# Tuning an antibody against ribosomal protein bL27

The surface this antibody Fv covers is a patchwork of short strands and loops, with exposed aromatic rings, small hydrophobic residues and several lysines. It belongs to bL27, a large ribosomal subunit protein from the Patescibacteria group. Every structure here is a model, and every effect on binding is computed from those models rather than measured.

Target sequence: MAHKKAGGSTTLGRESESKRLGVKLQDGQYAKVGAILIRQRGTKYHPGLNVKKGKDDTLFSTIAGFVKFTTKKLLKFNGQLKDSKIVNVLPTAPIKK

Starting antibody: VH: QVHLQQSGAELMKPGASVKISCKATGYTFTRYAMEWVKQRPGHGLEWLGEIAPYDGTTHYNEKFKGKATFTTDTSSNTAYMQLSSLTSEDSAVYYCSRTAGSLQMDYWGQGTSVTVSS VL: DIVMTQATPSIPVTPGESVSISCRSNKSLDHEFYPAALYWFLQRPGQSPRLLIFRVSNRYSGVPDRFSGSGSGTAFTLRISRVEAADVGIYFCLQATADTNTFGAGTKLELK

The predicted pose of the binder on its target:
């Protein structure tokens, strides 16, 4: 009986808020120490500066700072470079232009 | 260099509201978070919460939700805290302090004394 | 919320002595993925608090090396060797690991 998902499910809106997959903090948002940045299965997003990955692939901030998404070419197991999404936390916010 | 200048002492009646300012100089205001801390006479320090001027993110201590409200004015490099529905429990010194990275509260304002007459 | 306890409210000292100030939490501050966010502050009489130690054991800029921090789990210590008159005041620990930052109640260091 797992077919019901949409339409205001209490699971979607209430008890699974911290456990829902997805990006939890967006680029430029301020994160406290230990904030959950990404809940994911597998490594769609990779940990960067001041970010650590847990056993369930959740990405956490190790400092108080500002979320920054970047893209890097990373060598995969098959020997090819692939654009990979990296989540960083910067100690201070970017300087606006 | 880095300096946080708070507004002056306030003598308030119960039920009123007060707004405390914290003007930042010597650094780029939007690059850091601003913390607010309460100290009652003879008591320790209580964290009220924080605001990040860069994106407007706030985090409140649940104990003070509804009591304290944080805002900023980036054009004047000033953080504000409003305390509403004042009671004698709100009589304290209030500090602003900045935070970035692994450093929590590395610079503090001089404190603002709020006294609520009963 | 994490509760920080500084069991000793006041410690009398003689200049030149070494002293240890304790801070305990009701929950472990250890985290598999990041170092404990445990901090020490000094508030001298009539002054605002000043950061001394960040992340358990790191001295803030300008803090003499006679100040050192240590600990893990639920138990943390600030050690001050060769206490000076300028070291008098109230020492607070802070945890910033949880959603709510919490301070200990403070330990006053005073001259005998």
């Amino acid at each position: 009986m797992a077919h019901k998902k949409a339409g205001g499910s209490t699971t979607l809106g209430r008890e699974s808020e911290s456990k829902r997959l997805g990006v939890k903090l967006q680029d430029g948002q301020y994160a406290k120490v230990g904030a959950i940045l990404i809940r994911q299965r597998g490594t769609k997003y990779h940990p960067g500066l001041n970010v650590k990955k847990g056993k369930d692939d959740t990405l956490f901030s190790t400092i108080a700072g500002f979320v920054k998404f970047t893209t890097k070419k990373l060598l995969k197991f098959n020997g090819q470079l692939k654009d990979s999404k990296i989540v960083n936390v910067l100690p201070t916010a970017p300087i606006k232009k | 260099q880095v300096h946080l200048q708070q507004s002056g002492a306030e003598l308030m009646k119960p039920g009123a509201s007060v707004k405390i300012s914290c003007k930042a100089t010597g650094y780029t205001f939007t690059r850091y978070a601003m913390e607010w801390v309460k100290q009652r006479p003879g008591h320790g320090l209580e964290w009220l919460g924080e605001i990040a001027p860069y994106d407007g993110t706030t985090h409140y201590n649940e104990k003070f939700k509804g009591k304290a409200t944080f805002t900023t004015d980036t054009s004047s490099n000033t953080a504000y805290m409003q305390l509403s529905s004042l009671t004698s429990e709100d009589s304290a010194v209030y500090y602003c302090s900045r935070t970035a990275g692994s450093l929590q509260m590395d610079y503090w304002g001089q404190g603002t004394s709020v006294t609520v007459s009963s | 919320d994490i509760v920080m306890t500084q069991a000793t409210p006041s410690i009398p000292v003689t200049p030149g002595e070494s002293v240890s100030i304790s801070c305990r939490s009701n929950k472990s501050l250890d985290h598999e993925f990041y170092p404990a966010a445990l901090y020490w502050f000094l508030q001298r009489p009539g002054q605002s608090p000043r950061l001394l130690i960040f992340r358990v054991s790191n001295r803030y800029s300008g803090v003499p090396d006679r100040f050192s921090g240590s600990g893990s789990g639920t138990a943390f210590t600030l050690r001050i060797s060769r206490v000076e008159a300028a070291d008098v005041g109230i020492y607070f620990c802070l945890q910033a690991t949880a959603d709510t930052n919490t301070f200990g109640a403070g330990t006053k260091l005073e001259l005998k």

H: and L: mark the antibody's heavy and light chains, each numbered sequentially, and residues without a prefix belong to the target. Each mutant is built on and compared with the working design, the best one so far.

## H:p.Tyr32Gln, L:p.Phe33Glu, L:p.Ala96Val and L:p.Asn101Ala

H:Tyr32 rests on Thr92, and L:Phe33 lies across Lys52, Lys53, Gly54 and Phe60. L:Ala96 grazes Val33, while L:Asn101 hydrogen-bonds to Lys32.

In the model, these substitutions seem to diminish affinity sharply. No reliable pose emerges. Glutamate might look suited to the lysines, but it probably cannot replace a ring lying against their aliphatic stems and Phe60. The other changes may share the blame.

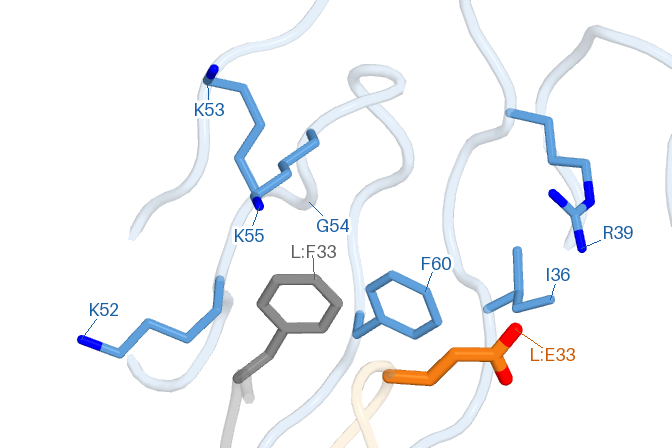
L:p.Phe33Glu overlaid on the earlier pose near Lys52 and Phe60, with the old side chain gray, the new one orange and the target blue. Each close-up shows one of several predicted models, with close polar atoms joined by dashes; only those that persist from model to model count as bonds in the text.

## H:p.Arg31Ile, H:p.His59Leu, L:p.Tyr34Ser and L:p.Ala96Tyr

H:Arg31 hydrogen-bonds to Thr92 and the Ala93 backbone and leans on Ile95. H:His59 touches Tyr30 and Lys32, L:Tyr34 covers Val33, Gly34 and Thr62, and L:Ala96 skims Val33.

Introduced together, these are a major predicted setback for binding, leaving no dependable pose. Isoleucine has no side-chain donors and serine little packing surface, so two separate footholds may weaken at once.

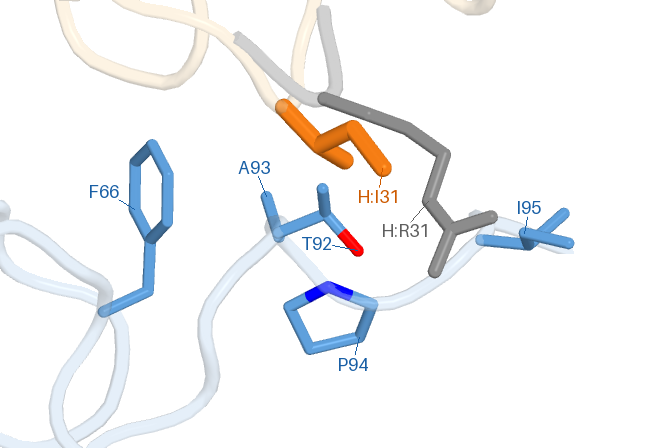
H:p.Arg31Ile overlaid on the earlier pose beside Thr92, Ala93 and Ile95.

## H:p.Arg31Gln, H:p.Ala100Gly, H:p.Gln104Ala and L:p.Tyr34His

H:Arg31 holds the Thr92 loop and L:Tyr34 the Val33 patch. In CDR-H3, H:Ala100 brushes Ala64, Pro91 and Thr92, and H:Gln104 brushes Val33 and Ala64.

The predicted effect on binding is a large reduction, and the pose becomes uncertain. Glutamine and histidine can still form hydrogen bonds but may lack the reach of their predecessors. The extra glycine could also loosen CDR-H3.

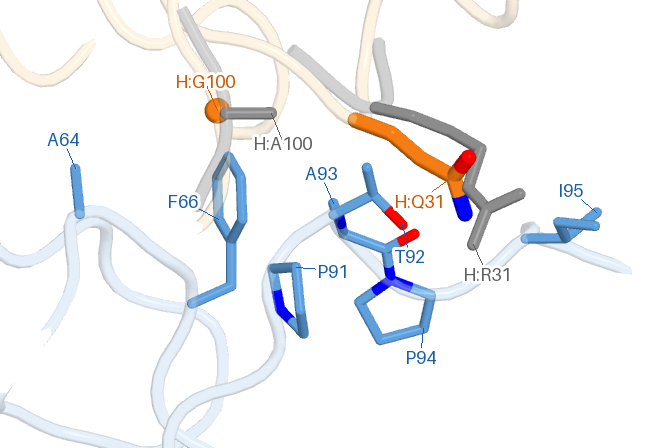
H:p.Arg31Gln and H:p.Ala100Gly overlaid on the earlier pose near Ala64, Pro91 and Thr92.

## H:p.Gly101Arg

H:Gly101, in CDR-H3, makes a backbone-to-backbone hydrogen bond with Ala64.

This single change greatly decreases predicted affinity, and the model finds no convincing pose. The backbones probably approach too closely to admit arginine, or the loop needs a conformation that glycine adopts most easily.

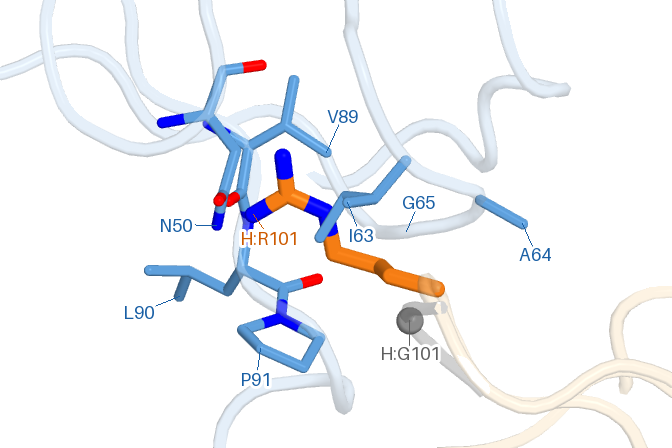
H:p.Gly101Arg overlaid on the earlier pose among Ile63, Ala64 and Pro91.

## H:p.Gly101Asn and L:p.Phe33Ser

H:Gly101 pairs with the Ala64 backbone, and L:Phe33 covers the Lys52 and Phe60 patch.

The pair appears to impair modelled binding severely, with no trustworthy pose. Even compact asparagine may crowd the glycine site, while serine gives up the ring's packing. Either could be responsible.

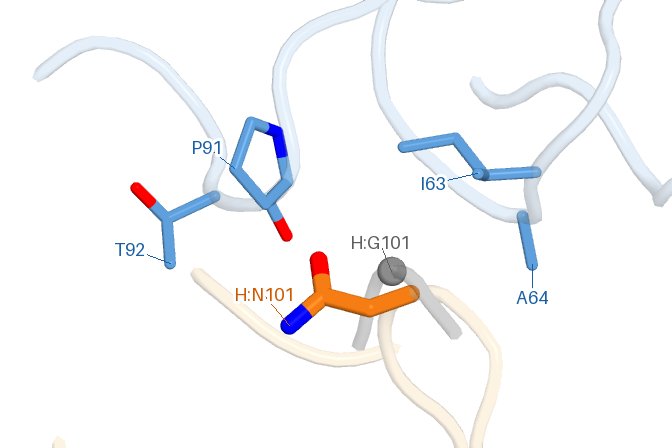
H:p.Gly101Asn beside Ile63, Ala64, Pro91 and Thr92.

## H:p.Glu50Asp

In CDR-H2, H:Glu50 packs against and hydrogen-bonds to Tyr30, and forms a salt bridge with Lys32.

Shortening it seems to enhance predicted affinity, and the mutant becomes the working design. Yet H:Asp50 only grazes those residues, and H:Asp55 loses its hydrogen bond to the Tyr30 backbone. L:Ala98 gains packing on Ala35, but the contacts do not really explain the improvement.

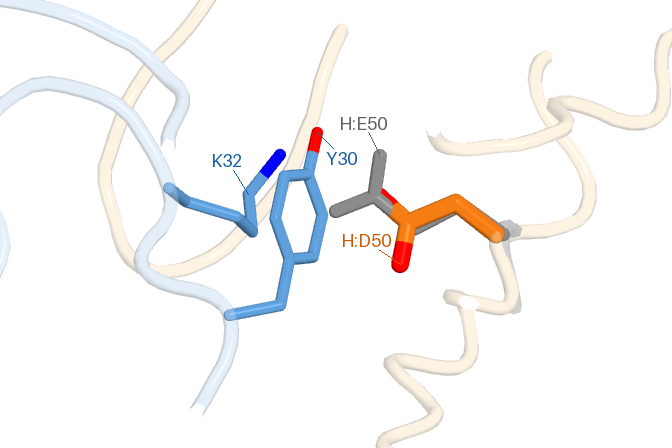
H:p.Glu50Asp beside Tyr30 and Lys32.

## H:p.Arg31Asn, H:p.Glu35Asp, H:p.His59Tyr and H:p.Gly101Ile

H:Arg31 grips the Thr92 loop, H:Glu35 just reaches Tyr30, H:His59 meets Tyr30 and Lys32, and H:Gly101 bonds to Ala64.

In this antibody, the set is a heavy computed setback for binding, with no credible pose. Branched isoleucine at the glycine site is a likely culprit, though asparagine may also fall short of arginine's contacts.

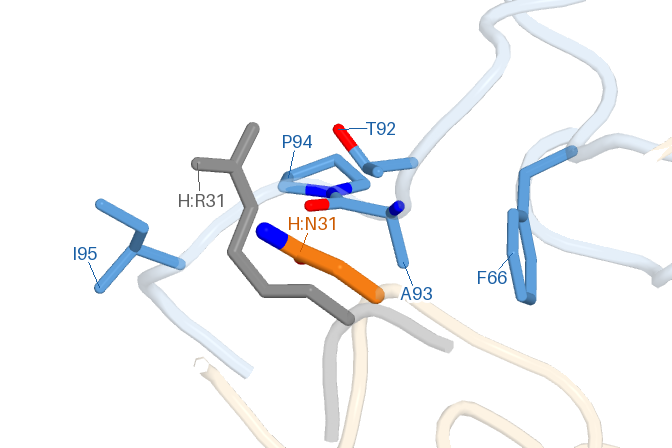
H:p.Arg31Asn overlaid on the earlier pose near Thr92, Ala93 and Ile95.

## H:p.Asp55Ser and L:p.Thr97Ser

H:Asp55 now only skirts Gly28, Gln29 and Tyr30. L:Thr97 hydrogen-bonds to Lys32 through its backbone.

Judged against the working design, the predicted effect is an improvement, and both serines carry forward. H:Ser55 hydrogen-bonds to the Gly28 backbone, H:Thr57 gains a bond to the Tyr30 backbone, and L:Ser97 keeps the Lys32 link. A small neutral hydroxyl plausibly suits this exposed strand better than a carboxylate, although neither serine is tested alone.

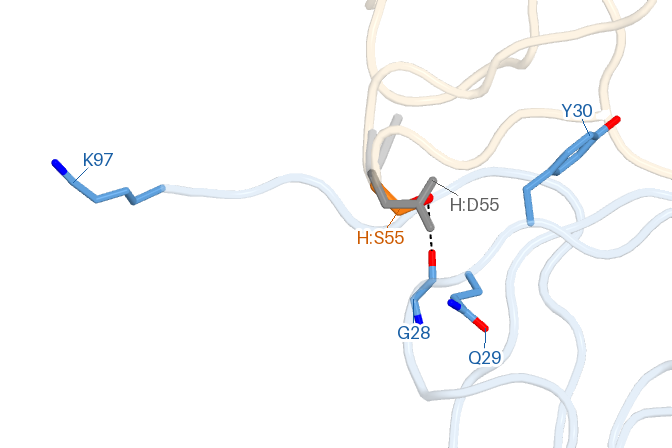
H:p.Asp55Ser alongside Gly28, Gln29 and Tyr30.

## H:p.Thr57Trp

H:Thr57 packs against Tyr30 and hydrogen-bonds to its backbone.

The change decreases the antibody's predicted affinity. The pose shifts, with H:Trp57 lying on Lys5, Gln26 and Gln29. H:Ala33 gains Phe66, H:Ser55 packs on Gly28 and H:Asp50 forms a salt bridge with Lys32. However, H:Ala52 and H:His59 lose Tyr30, and H:Tyr54 loses Phe66. In this setting, the new surface apparently does not repay the loosened hold on Tyr30.

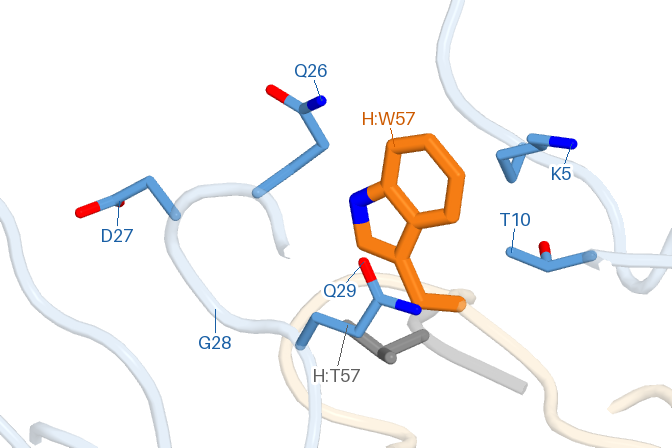
H:p.Thr57Trp near Lys5, Gln26 and Gln29, with the old binder overlaid on the new pose.

## H:p.Ala33Thr, H:p.Ala52Tyr, H:p.Ala100Gly and L:p.Ser97Gly

H:Ala33 and H:Ala52 both sit against Tyr30, and the latter also meets Phe66. H:Ala100 lightly touches Ala64, Pro91 and Thr92, and the L:Ser97 backbone bonds to Lys32.

This combination appears to impair predicted binding badly, and no firm pose results. The alanines probably leave room for the target's rings that larger residues would fill. The new glycines may also relax their loops.

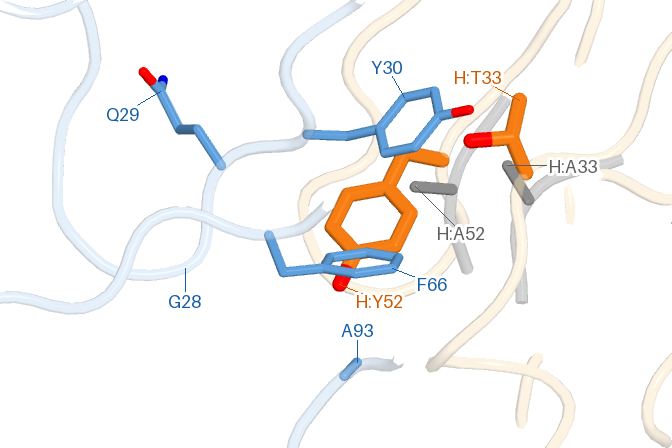
H:p.Ala52Tyr and H:p.Ala33Thr overlaid on the earlier pose around Tyr30 and Phe66.

## H:p.Ala100Gly, H:p.Gly101Thr, H:p.Gln104Arg and L:p.Arg55His

H:Gly101 now bonds to the backbones of both Ala64 and Pro91, with H:Ala100 and H:Gln104 making light contact nearby. L:Arg55 hydrogen-bonds to the Thr62 backbone.

These substitutions seem to diminish computed affinity steeply, leaving the pose unresolved. Moving the glycine one place along evidently offers no rescue here, and histidine may be too short to reach Thr62.

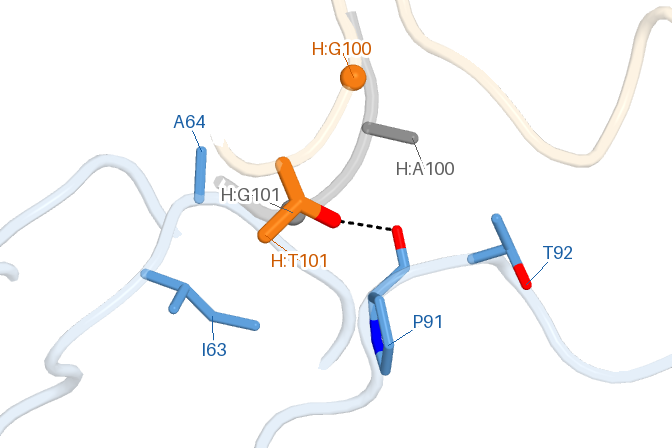
H:p.Gly101Thr and H:p.Ala100Gly near Ala64, Pro91 and Thr92.

## H:p.Gly101Leu

This substitution puts a purely hydrophobic side chain where H:Gly101 meets the Ala64 and Pro91 backbones.

Introduced alone, it is a severe predicted setback for binding, again without a reliable pose. Since charged, polar and hydrophobic replacements have all fared alike, space or backbone geometry is the likely constraint.

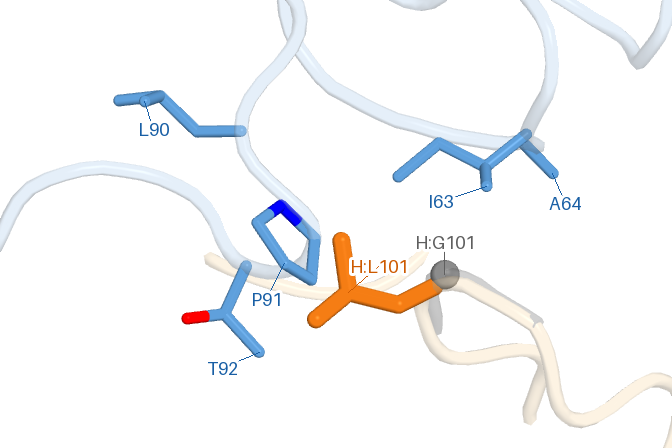
H:p.Gly101Leu overlaid on the earlier pose near Ile63, Ala64 and Pro91.

## L:p.Glu32Trp, L:p.Phe33Tyr, L:p.Ser97Val and L:p.Asn101Glu

L:Glu32 has no stable target contact, and L:Phe33 rests on Lys52 and Phe60. The L:Ser97 backbone and L:Asn101 both hydrogen-bond to Lys32.

The modelled effect on binding is a large reduction. L:Trp32 takes up Gly54 and Phe60, L:Tyr33 sits on Lys52 and Thr62, and both L:Glu101 and H:Asp50 form salt bridges with Lys32. But L:Val97 loses the backbone bond, and L:Ala98 loses its backbone pairing with Val33 and its packing on Ala35. The close fit of CDR-L3 may matter more than added charge pairs.

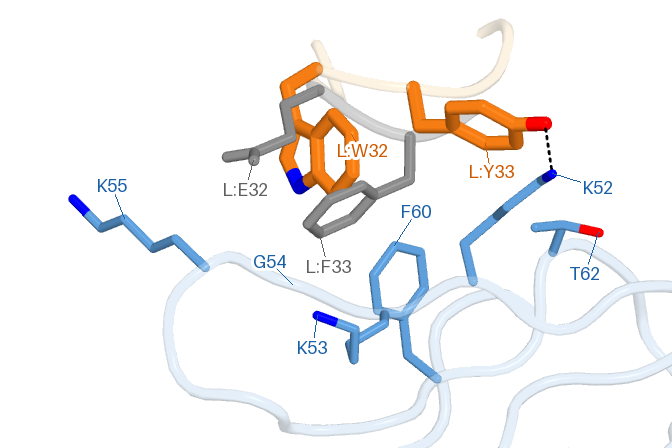
L:p.Phe33Tyr and L:p.Glu32Trp around Lys52, Gly54, Phe60 and Thr62.

## L:p.Ala98Val

L:Ala98 pairs with the Val33 backbone and packs against Ala35.

The change does not appreciably alter predicted affinity and is not kept. Valine preserves both contacts and adds Gly34, suggesting there is room for a little more bulk but scant reward for it.

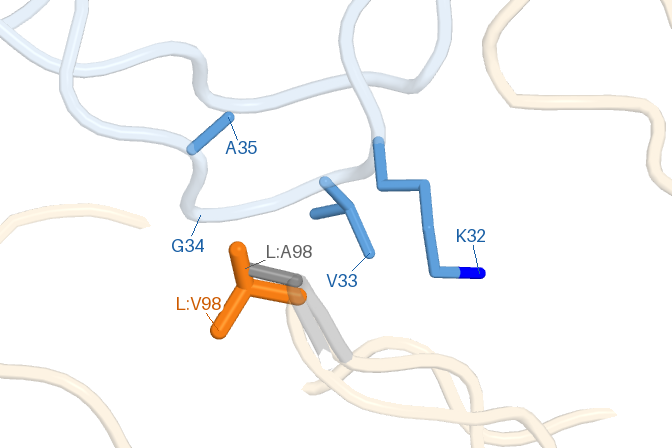
L:p.Ala98Val next to Val33, Gly34 and Ala35.

## H:p.Arg31Lys, H:p.Asp50Glu, H:p.Ala52Ser and L:p.Ser97Lys

H:Arg31 holds the Thr92 loop, H:Asp50 now rests on Tyr30, H:Ala52 touches Tyr30 and Phe66, and L:Ser97 bonds to Lys32 through its backbone.

These mostly conservative substitutions appear to impair computed binding greatly, and no dependable pose remains. Lysine lacks arginine's flat, multi-donor head, serine adds polarity against the rings, and L:Lys97 could repel Lys32. Their separate effects are unknown.

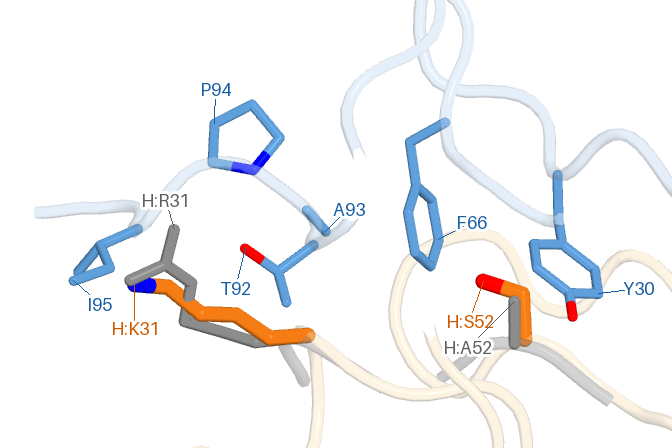
H:p.Arg31Lys and H:p.Ala52Ser overlaid on the earlier pose near Tyr30, Phe66 and Thr92.

## H:p.Thr57Trp and L:p.Ala98Val

Two earlier substitutions meet here, replacing H:Thr57 on Tyr30 and L:Ala98 on Val33 and Ala35.

Together they seem to diminish predicted affinity markedly. H:Trp57 reaches Gln26 and Gln29, but L:Val98 loses the Val33 bond and only skims Lys32. Tyr30 trades H:Ala52 for H:Thr99, Phe66 trades H:Tyr54 for H:Ala33, and H:Tyr32 leaves Thr92. Perhaps this version of CDR-L3 cannot stay seated as the tryptophan rearranges the heavy chain's contacts.

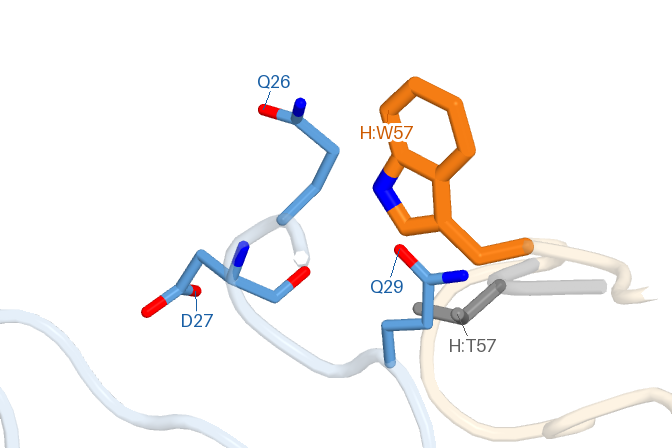
H:p.Thr57Trp near Gln26, Asp27 and Gln29, with the old binder overlaid on the new pose.

## H:p.Thr57Trp, H:p.Ala100Ser, L:p.Ala98Val and L:p.Asn101Ser

The same pair returns with two serines. One replaces H:Ala100, which skims Ala64, Pro91 and Thr92, and the other replaces L:Asn101, which hydrogen-bonds to Lys32.

Introduced as a set, they are a predicted improvement for binding, and all are kept. The pose shifts, with H:Trp57 on Gln26 and Gln29. The H:Ser100 backbone bonds to Tyr30, and L:Val98 retains its Val33 pairing while packing on Gly34. L:Ser101 bonds to Lys32, which gains a salt bridge from H:Glu35.

Only the serines distinguish this mutant from the previous one, so one or both make the difference, probably by letting the CDR3 loops fit the shifted pose.

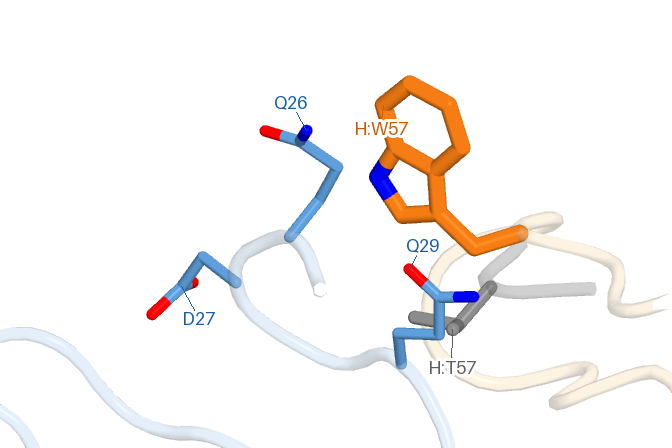
H:p.Thr57Trp beside Gln26, Asp27 and Gln29, with the old binder overlaid on the new pose.

## The resulting design

That last mutant is the best overall, with a confidently modelled interface and far better predicted binding than the starting antibody. It carries H:p.Glu50Asp, H:p.Asp55Ser, H:p.Thr57Trp, H:p.Ala100Ser, L:p.Thr97Ser, L:p.Ala98Val and L:p.Asn101Ser.

Final sequence: VH: QVHLQQSGAELMKPGASVKISCKATGYTFTRYAMEWVKQRPGHGLEWLGDIAPYSGWTHYNEKFKGKATFTTDTSSNTAYMQLSSLTSEDSAVYYCSRTSGSLQMDYWGQGTSVTVSS VL: DIVMTQATPSIPVTPGESVSISCRSNKSLDHEFYPAALYWFLQRPGQSPRLLIFRVSNRYSGVPDRFSGSGSGTAFTLRISRVEAADVGIYFCLQASVDTSTFGAGTKLELK

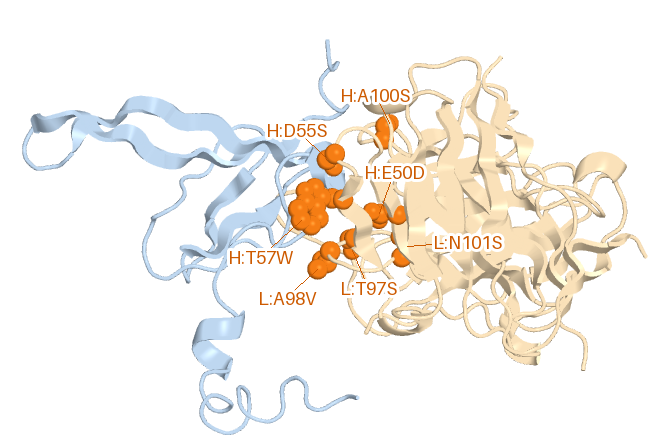
The final complex, with the target pale blue, the binder pale orange and side chains that differ from the start as orange spheres.

## What bL27 asks of a binder

The predictions most clearly favor glycine at H:101, whose backbone meets Pro91. They also favor keeping H:Arg31 on the Thr92 to Ile95 loop, small H:Ala33 and H:Ala52 by Tyr30 and Phe66, and aromatic L:Phe33 and L:Tyr34 over Lys52, Phe60 and Val33, though these positions change only in groups. H:Tyr54, never varied, covers Gly28, Ala93, Pro94 and Lys96.

Around Gly28, Tyr30 and Lys32, the models prefer short polar residues: aspartate at H:50 and serines at H:55, H:100, L:97 and L:101. Tryptophan at H:57 adds packing on Gln26 and Gln29, but is favored only in the full final combination.

The predictions argue against any side chain at H:101, crowding the target's aromatic rings, and trading the backbone bond between L:98 and Val33 for extra bulk or salt bridges.